The binder covers a largely helical surface of its target, a four helix bundle protein. On this surface, a tyrosine, a cysteine and several aliphatic side chains offer nonpolar contact, while glutamines, asparagines, lysines and an arginine offer polar partners.

Target sequence: MAYQDLAERLEDFAAEIIKLYAVMPKSYAGQYLAQQLIRSACSSALNYGEALGAGTKKDRINKLRISLKELRESLRNLNIQKKADLINMSDCERLVKENDELIRIVVTLIKNSDGE

Starting design: MSEELRSLLESLIAEDRAELEEAERELAEAEASEDADEDEIQYLRNIISTNSGLISLFQSFIDAADQ

Predicted structure:
């Protein structure tokens, strides 16, 4: 996958997470998880963008690992919301699948960068 | 943009700014110290970079909605 295409997928994912807010509950638990989810999705996209502009291999890998950590936290957040019935499956199923795919891609990019 | 989403984004900006300002203070102390831990300095720089980007991003969403 081209690096710029992944940047757009991460941005689209973050945008879709922000749009998902419209169906999240207004309870304390729903709002707390929404805040964390939006932040994690946005942080992942931003750190990936910084990896693209990194001046050294060490910096690139560091930013990719941060992006990966944020993607894993967003997936855990989505799964917690599903298990707690804070959001229904039909509203988030595509985003859970996309989140998992993005994790797999970033893991591969980190492995490829380490092999240099 | 809903009033609720706007309020949430403003809360995220406030939290990110507070963390950014604390990280900036800790970084200044660490860089002034003869005993500075390079891993701690990198950790603080990562916080500053990430939070600065998030503040800008969330503010841009708010600014776009106001137009």
């Amino acid at each position: 996958m081209a690096y710029q295409d992944l940047a757009e997928r991460l941005e689209d994912f973050a945008a879709e997470i922000i749009k998902l807010y419209a169906v999240m509950p207004k309870s304390y638990a729903g709002q707390y998880l929404a805040q964390q989810l939006i932040r994690s999705a946005c942080s992942s996209a931003l750190n990936y963008g910084e990896a693209l502009g990194a001046g050294t291999k060490k910096d690139r890998i560091n930013k990719l690992r941060i992006s990966l950590k944020e993607l894993r936290e967003s997936l855990r957040n989505l799964n917690i919301q599903k298990k707690a019935d804070l959001i229904n499956m039909s509203d988030c199923e595509r985003l859970v699948k996309e989140n998992d795919e993005l994790i797999r891609i970033v893991v591969t990019l980190i492995k490829n960068s380490d092999g240099e | 943009m809903s009033e609720e989403l706007r309020s949430l984004l403003e809360s995220l900006i406030a939290e990110d700014r507070a963390e950014l300002e604390e990280a900036e203070r800790e970084l200044a102390e660490a860089e002034a110290s003869e005993d500075a831990d390079e891993d701690e300095i990198q950790y603080l720089r990562n916080i500053i970079s990430t939070n600065s980007g998030l503040i800008s991003l969330f503010q841009s969403f708010i600014d776009a909605a106001d137009q």

The design is a 67-residue minibinder that lays two helices against this surface. Its structures are computed, and every statement about binding is a prediction drawn from a modeled interface, not a measurement. Each trial mutates the template, meaning the best design so far, and is compared with it. The starting design is the first template.

## Trial 1: Positions 4 and 12

With Glu4Asn + Leu12Val, predicted affinity falls sharply. In the template's first helix, Glu4 lies against target Tyr21 and forms a salt bridge with target Lys26, while Leu12 rests on target Gln35 and Arg39. Asparagine gives up the charge and valine shortens the reach. Either could matter, and the variant has no reliable modeled placement to tell them apart.

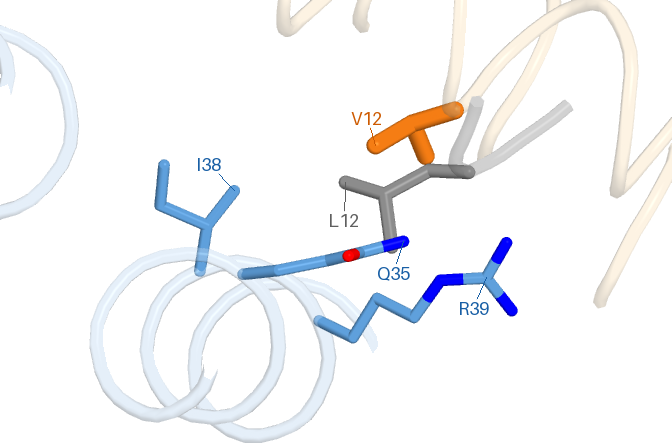
Leu12Val beside target Gln35, Ile38 and Arg39, with the old side chain gray, the new one orange and target residues blue. Dashes in these pictures mark polar contacts in a single prediction; the text goes by what most predictions agree on, which may be fewer bonds.

## Trial 2: Position 12

Leu12Phe scores below the template. Phenylalanine keeps the position hydrophobic, but a rigid, flat ring may fit less well than leucine against the long side chains of target Gln35 and Arg39. Its own contacts remain uncertain.

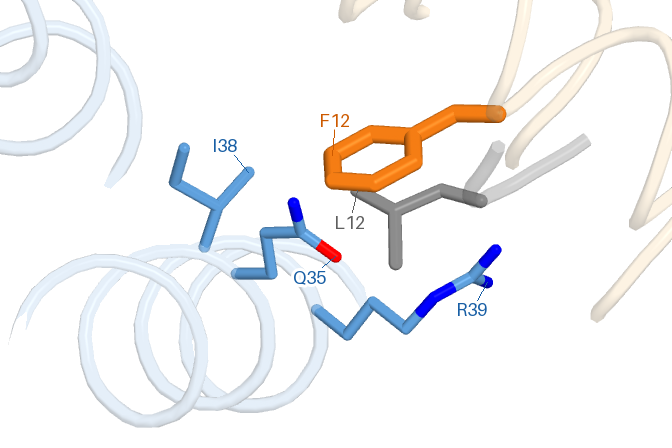
Leu12Phe with target Gln35, Ile38 and Arg39.

## Trial 3: Positions 4 and 57

Predicted affinity falls with Glu4Gln + Leu57Ile. Glutamine matches the length of binder Glu4 but cannot form its salt bridge with target Lys26. In the second helix, isoleucine moves the branch of Leu57 toward the backbone, which could disturb its contact with target Cys42. No dependable binding arrangement emerges, and the two effects cannot be separated.

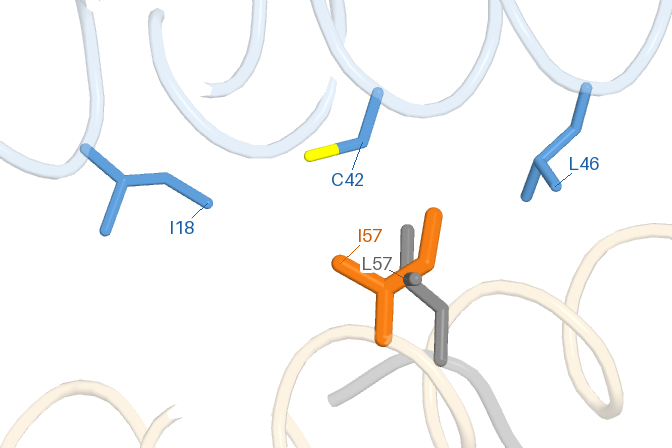
Leu57Ile near target Ile18, Cys42 and Leu46.

## Trial 4: Positions 53 and 57

Gly53Ala + Leu57Val scores far below the template. Binder Gly53 only grazes target Leu46, and Leu57, one turn along, rests on target Cys42. The added methyl group might crowd the first site, or valine might fall short of the second. With the variant's position unresolved, both remain conjectures.

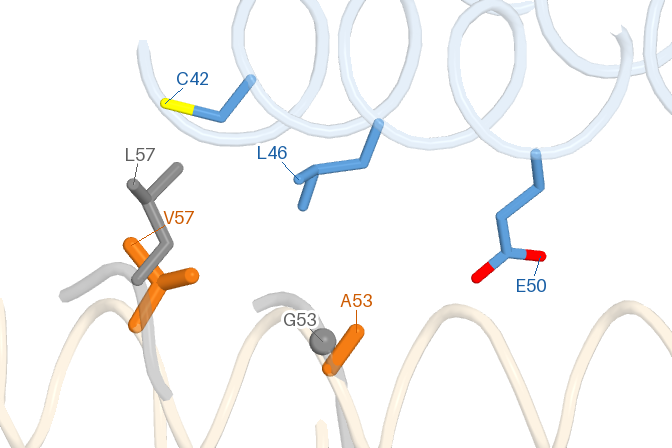
Leu57Val and Gly53Ala with target Cys42, Leu46 and Glu50.

## Trial 5: Position 5

Leu5Glu brings a steep fall in predicted affinity. Leu5, near the start of the first helix, nestles against target Ile18 and Tyr21. A carboxylate is costly to strip of water and would gain little from such nonpolar neighbors, which may be why the model finds no convincing complex.

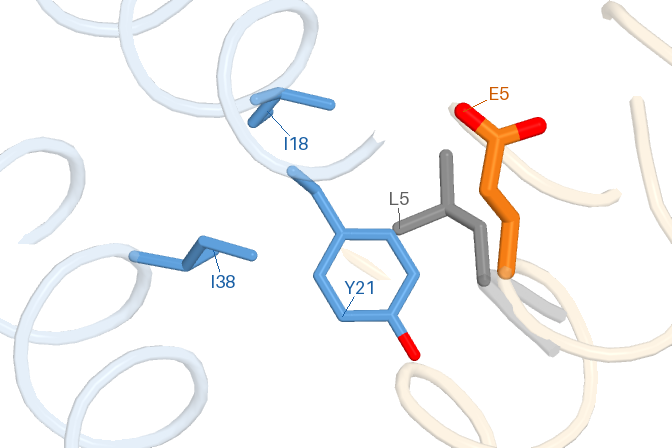
Leu5Glu, with the variant laid onto the earlier design's pose, beside target Ile18, Tyr21 and Ile38.

## Trial 6: Position 5

The Leu5Gly variant scores far below the template and cannot be placed with confidence. Glycine introduces no charge, but it removes the side chain that covers target Ile18 and Tyr21 and tends to loosen a helix. The site appears to need hydrophobic bulk.

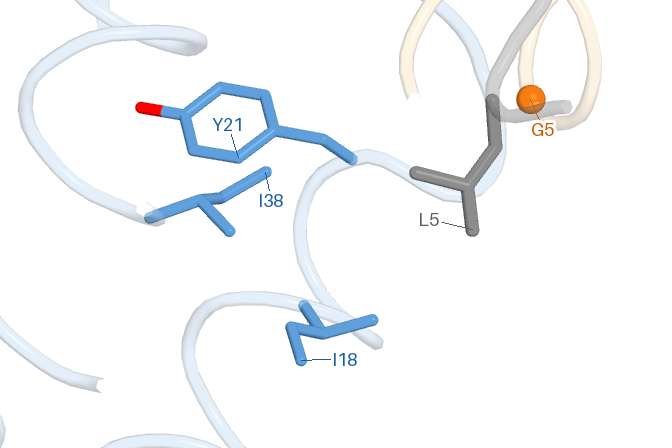
Leu5Gly with target Ile18, Tyr21 and Ile38.

## Trial 7: Position 12

Under Leu12Trp, predicted affinity falls a long way. The indole is much larger than the leucine that lies on target Gln35 and Arg39. Its placement is uncertain, but the loss exceeds that with phenylalanine, suggesting limited room for rings here.

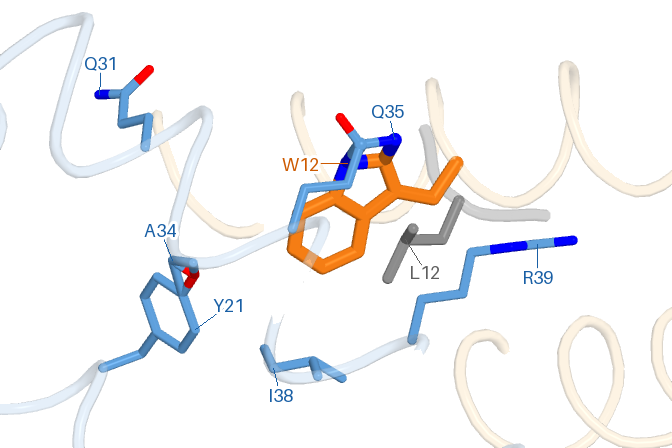
Leu12Trp among target Tyr21, Gln31, Ala34, Gln35, Ile38 and Arg39.

## Trial 8: Positions 15, 46 and 61

Glu15Ser + Asn46Thr + Phe61Trp scores below the template. In the first helix, Glu15 merely brushes target Gln35. In the second, Asn46 contacts target Ile66 and Phe61 contacts target Ile18. The mutations shorten one polar side chain, move a branch toward the backbone and enlarge a ring. Without a trustworthy complex, none can be singled out.

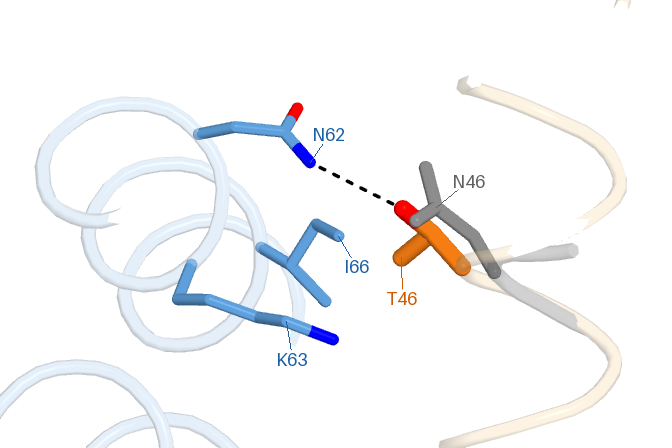
Asn46Thr beside target Asn62, Lys63 and Ile66.

## Trial 9: Positions 8 and 19

For Leu8Tyr + Glu19Asp, predicted affinity falls heavily. Binder Leu8 sits among target Tyr21, Ala34 and Gln35, where a phenol ring could be too bulky. Binder Glu19 is at the fringe of target Arg39, and aspartate would draw its charge back. The model settles on no clear arrangement to support either explanation.

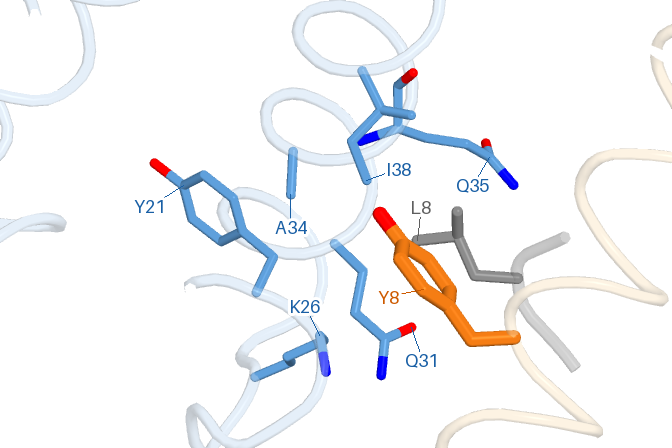
Leu8Tyr among target Tyr21, Lys26, Gln31, Ala34, Gln35 and Ile38.

## Trial 10: Position 5

Leu5Met scores below the template, though by less than glutamate or glycine did. Methionine offers a nonpolar chain to target Ile18 and Tyr21, but is unbranched and more flexible. Its contacts are unresolved, yet the comparison suggests that both hydrophobicity and shape count here.

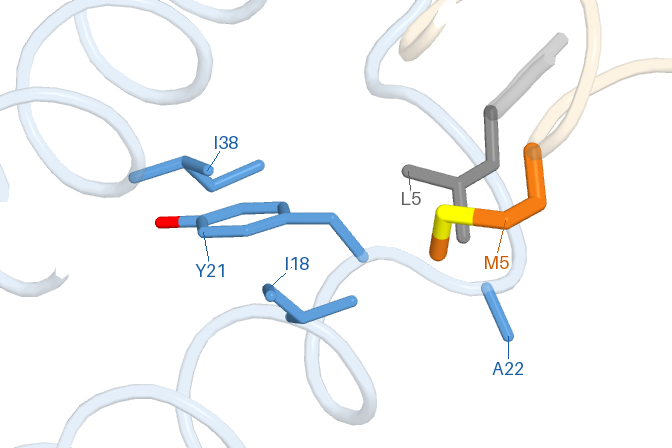
Leu5Met with target Ile18, Tyr21, Ala22 and Ile38.

## Trial 11: Position 11

With Ser11Asn, predicted affinity rises sharply. Ser11, in the first helix, scarcely reaches target Gln35, whereas the longer asparagine forms a hydrogen bond with it. Amides pair well because each can both donate and accept, and this bond plausibly contributes to the gain, even as binder Phe58 loses contact with target Ile38. The variant becomes the template.

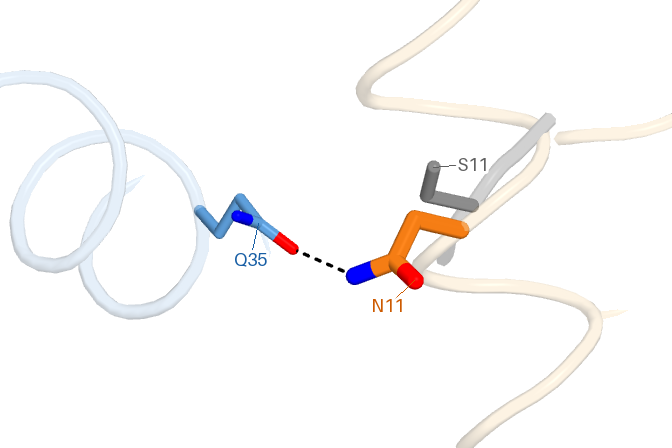
Ser11Asn beside target Gln35.

## Trial 12: Position 46

Asn46Thr, now tried alone, scores far below the template. In the current template, Asn46 hydrogen-bonds to target Asn62 and lies against target Ile66. Threonine keeps the Ile66 contact and adds one with target Lys63, but the hydrogen bond disappears. The added packing seems a poor substitute for an amide that reaches its partner.

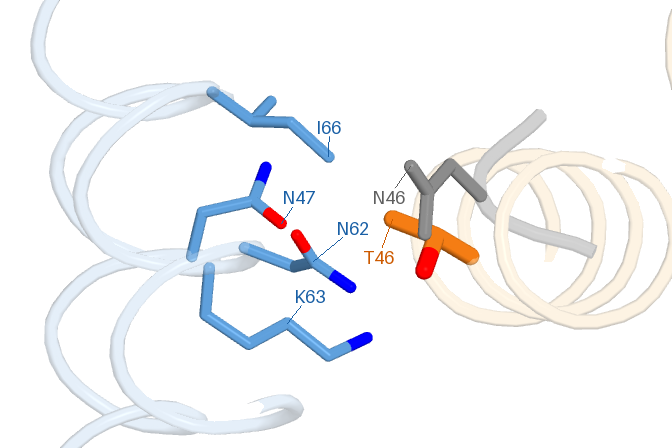
Asn46Thr with target Asn47, Asn62, Lys63 and Ile66.

## Trial 13: Positions 14, 15 and 32

Predicted affinity rises with Ala14Val + Glu15Asp + Ala32Gly, and all three mutations pass into the template. Where binder Glu15 only skimmed target Gln35, Asp15 hydrogen-bonds to it, while the bond from binder Asn11 is lost. The shorter carboxylate may be better placed to accept from the amide. Positions 14 and 32, also in the first helix, make no lasting target contact before or after, but indirect effects are possible, so aspartate cannot take sole credit.

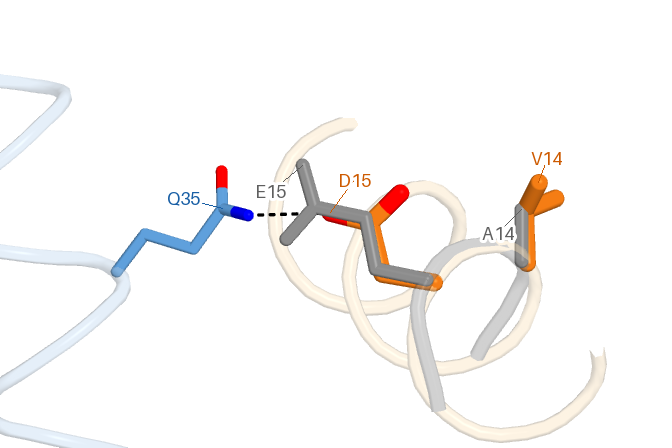
Glu15Asp and Ala14Val with target Gln35.

## Trial 14: Positions 4, 12 and 50

Glu4Gly + Leu12His + Thr50Ser scores far below the template. Binder Glu4 here lies against target Tyr21 and shares a backbone hydrogen bond with it, Leu12 covers target Gln35 and Arg39, and Thr50 in the second helix hydrogen-bonds to target Asn47. Glycine removes a side chain, histidine brings a polar ring, and serine keeps a hydroxyl but loses a methyl. The variant has no credible placement, leaving the cause open.

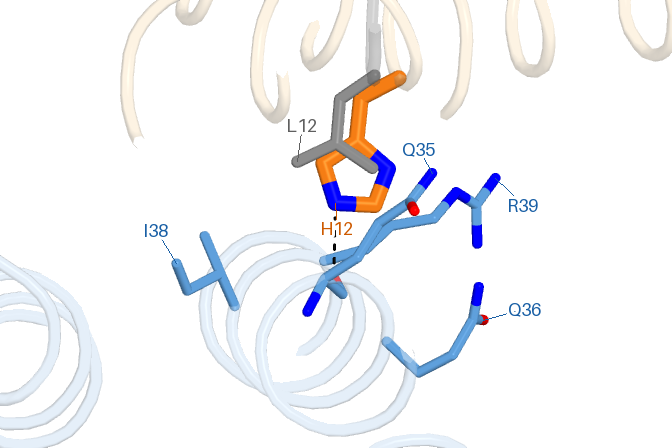
Leu12His near target Gln35, Gln36, Ile38 and Arg39.

## Trial 15: Positions 5, 8 and 16

Leu5Phe + Leu8Tyr + Asp16Ala produces a large fall in predicted affinity. Rings replace binder Leu5, which rests on target Tyr21, and Leu8, which meets target Tyr21, Ala34, Gln35 and Ile38. Alanine also removes the charge that pairs binder Asp16 with target Arg39. Crowding and the lost salt bridge are both plausible causes, although the new contacts cannot be established.

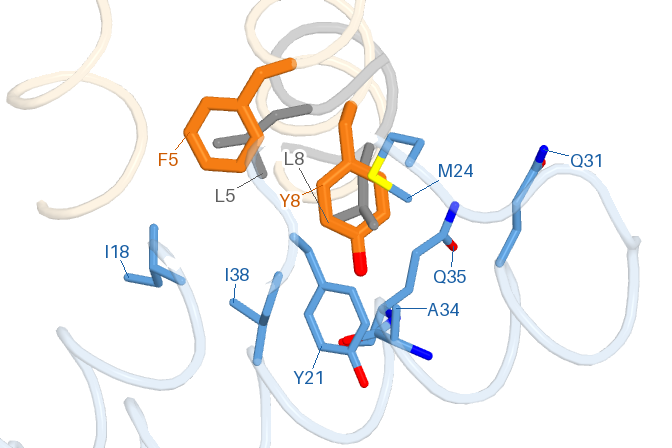
Leu8Tyr and Leu5Phe among target Ile18, Tyr21, Met24, Ala34, Gln35 and Ile38.

## Trial 16: Positions 5 and 8

Leu5Tyr + Leu8Ala scores far below the template. Binder position 5 leaves target Tyr21 for Met24 and Ile38, and Ala8 retains only target Gln35. Binder Glu4 also shifts its packing from target Tyr21 to Met24, and Asp15 loses its hydrogen bond to target Gln35. Pairing a larger side chain with a smaller one thus rearranges the contacts, and the loss of cover on target Tyr21 may be the cost.

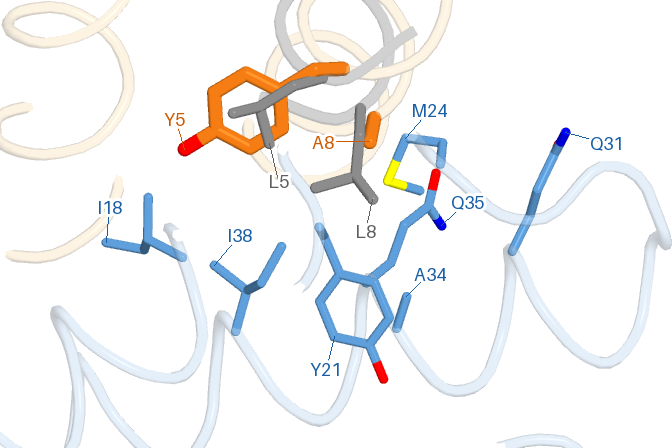
Leu8Ala and Leu5Tyr among target Ile18, Tyr21, Met24, Ala34, Gln35 and Ile38.

## Trial 17: Positions 8 and 45

With Leu8Ala + Arg45Glu, predicted affinity rises, and both mutations enter the template. Ala8 keeps contact with target Tyr21 and Gln35 but gives up Ala34 and Ile38. Binder Leu5 now reaches target Ile18 and Leu12 reaches target Ile38, although Glu4 stops packing against target Tyr21 and Asp15 loses its bond to target Gln35. A smaller residue may let the flanking leucines settle closer.

Position 45, in the second helix, has no persistent target contact in either form, but its charge reversal could contribute at a distance. Since alanine at position 8 is tolerated here, Leu5Tyr is the likelier source of the previous trial's loss.

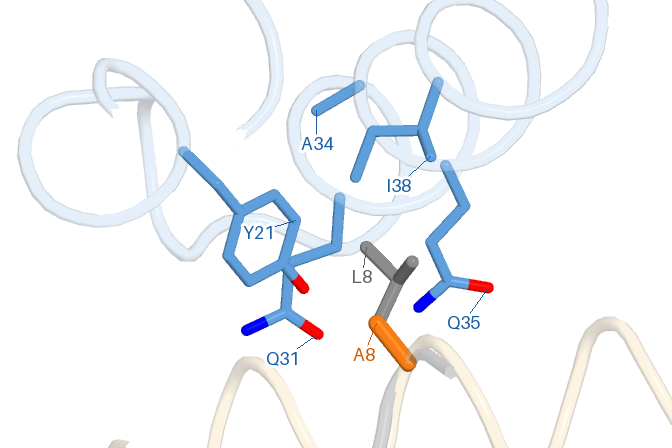
Leu8Ala with target Tyr21, Gln31, Ala34, Gln35 and Ile38.

## Trial 18: Positions 24 and 33

Glu24Gln + Ser33Ala scores about level with the template, which is retained. Binder position 24 lies in the first helix and position 33 in the connecting loop. Neither holds a contact with the target before or after, consistent with the small consequence of removing a charge and a hydroxyl.

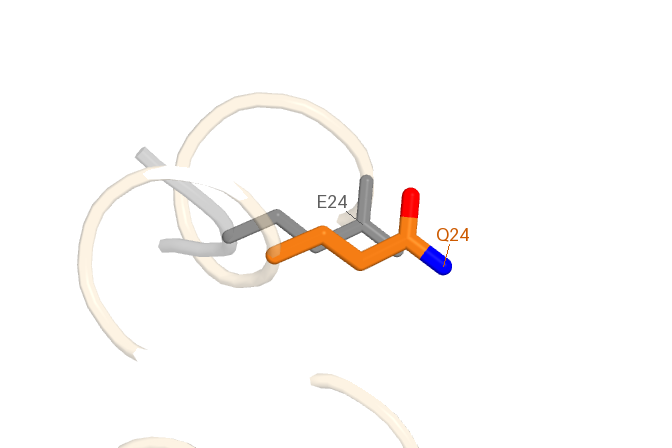
Glu24Gln, with no target residue close enough to be drawn.

## What the predictions favor

The best design is that of trial 17, carrying Leu8Ala + Ser11Asn + Ala14Val + Glu15Asp + Ala32Gly + Arg45Glu. Its predicted affinity is far above that of the starting design, and its interface is modeled with confidence.

Final design: MSEELRSALENLIVDDRAELEEAERELAEAEGSEDADEDEIQYLENIISTNSGLISLFQSFIDAADQ

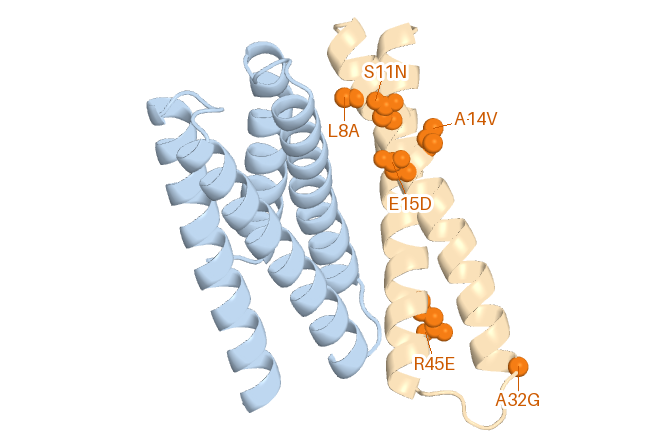
The final complex, with the target pale blue, the binder pale orange and the side chains that differ from the start as orange spheres.

Along the binder's first helix, the predictions favor leucine at position 5, against target Ile18 and Tyr21, and at position 12, against target Gln35, Ile38 and Arg39. Every variant that replaces either leucine scores lower. Between them, a small residue suits position 8, at least alongside Glu45. The second helix continues the nonpolar surface, with Leu54 and Leu57 on target Cys42 and Leu46, Phe58 on target Ile38 and Cys42, and Phe61 on target Ile18, though none of these is tested alone.

Among polar contacts, the clearest preference is for binder Asn46, bonded to target Asn62. In the final model, target Arg39 forms salt bridges with binder Asp16 and Glu19 and a hydrogen bond with Asn51, while binder Ser49 and Thr50 bond to target Lys63 and Asn47. Asparagine at binder position 11 brings the largest single step in predicted affinity, and aspartate at 15 accompanies another. Neither keeps its bond to target Gln35 in the final model, so those bonds do not fully explain the gains.

The predictions argue against charge or loss of bulk at binder position 5, aromatic rings at 12 and threonine at 46. More tentatively, since the evidence comes from combined mutations, they also disfavor rings at 5 and 8, loss of the glutamate at 4, and valine or isoleucine at 57.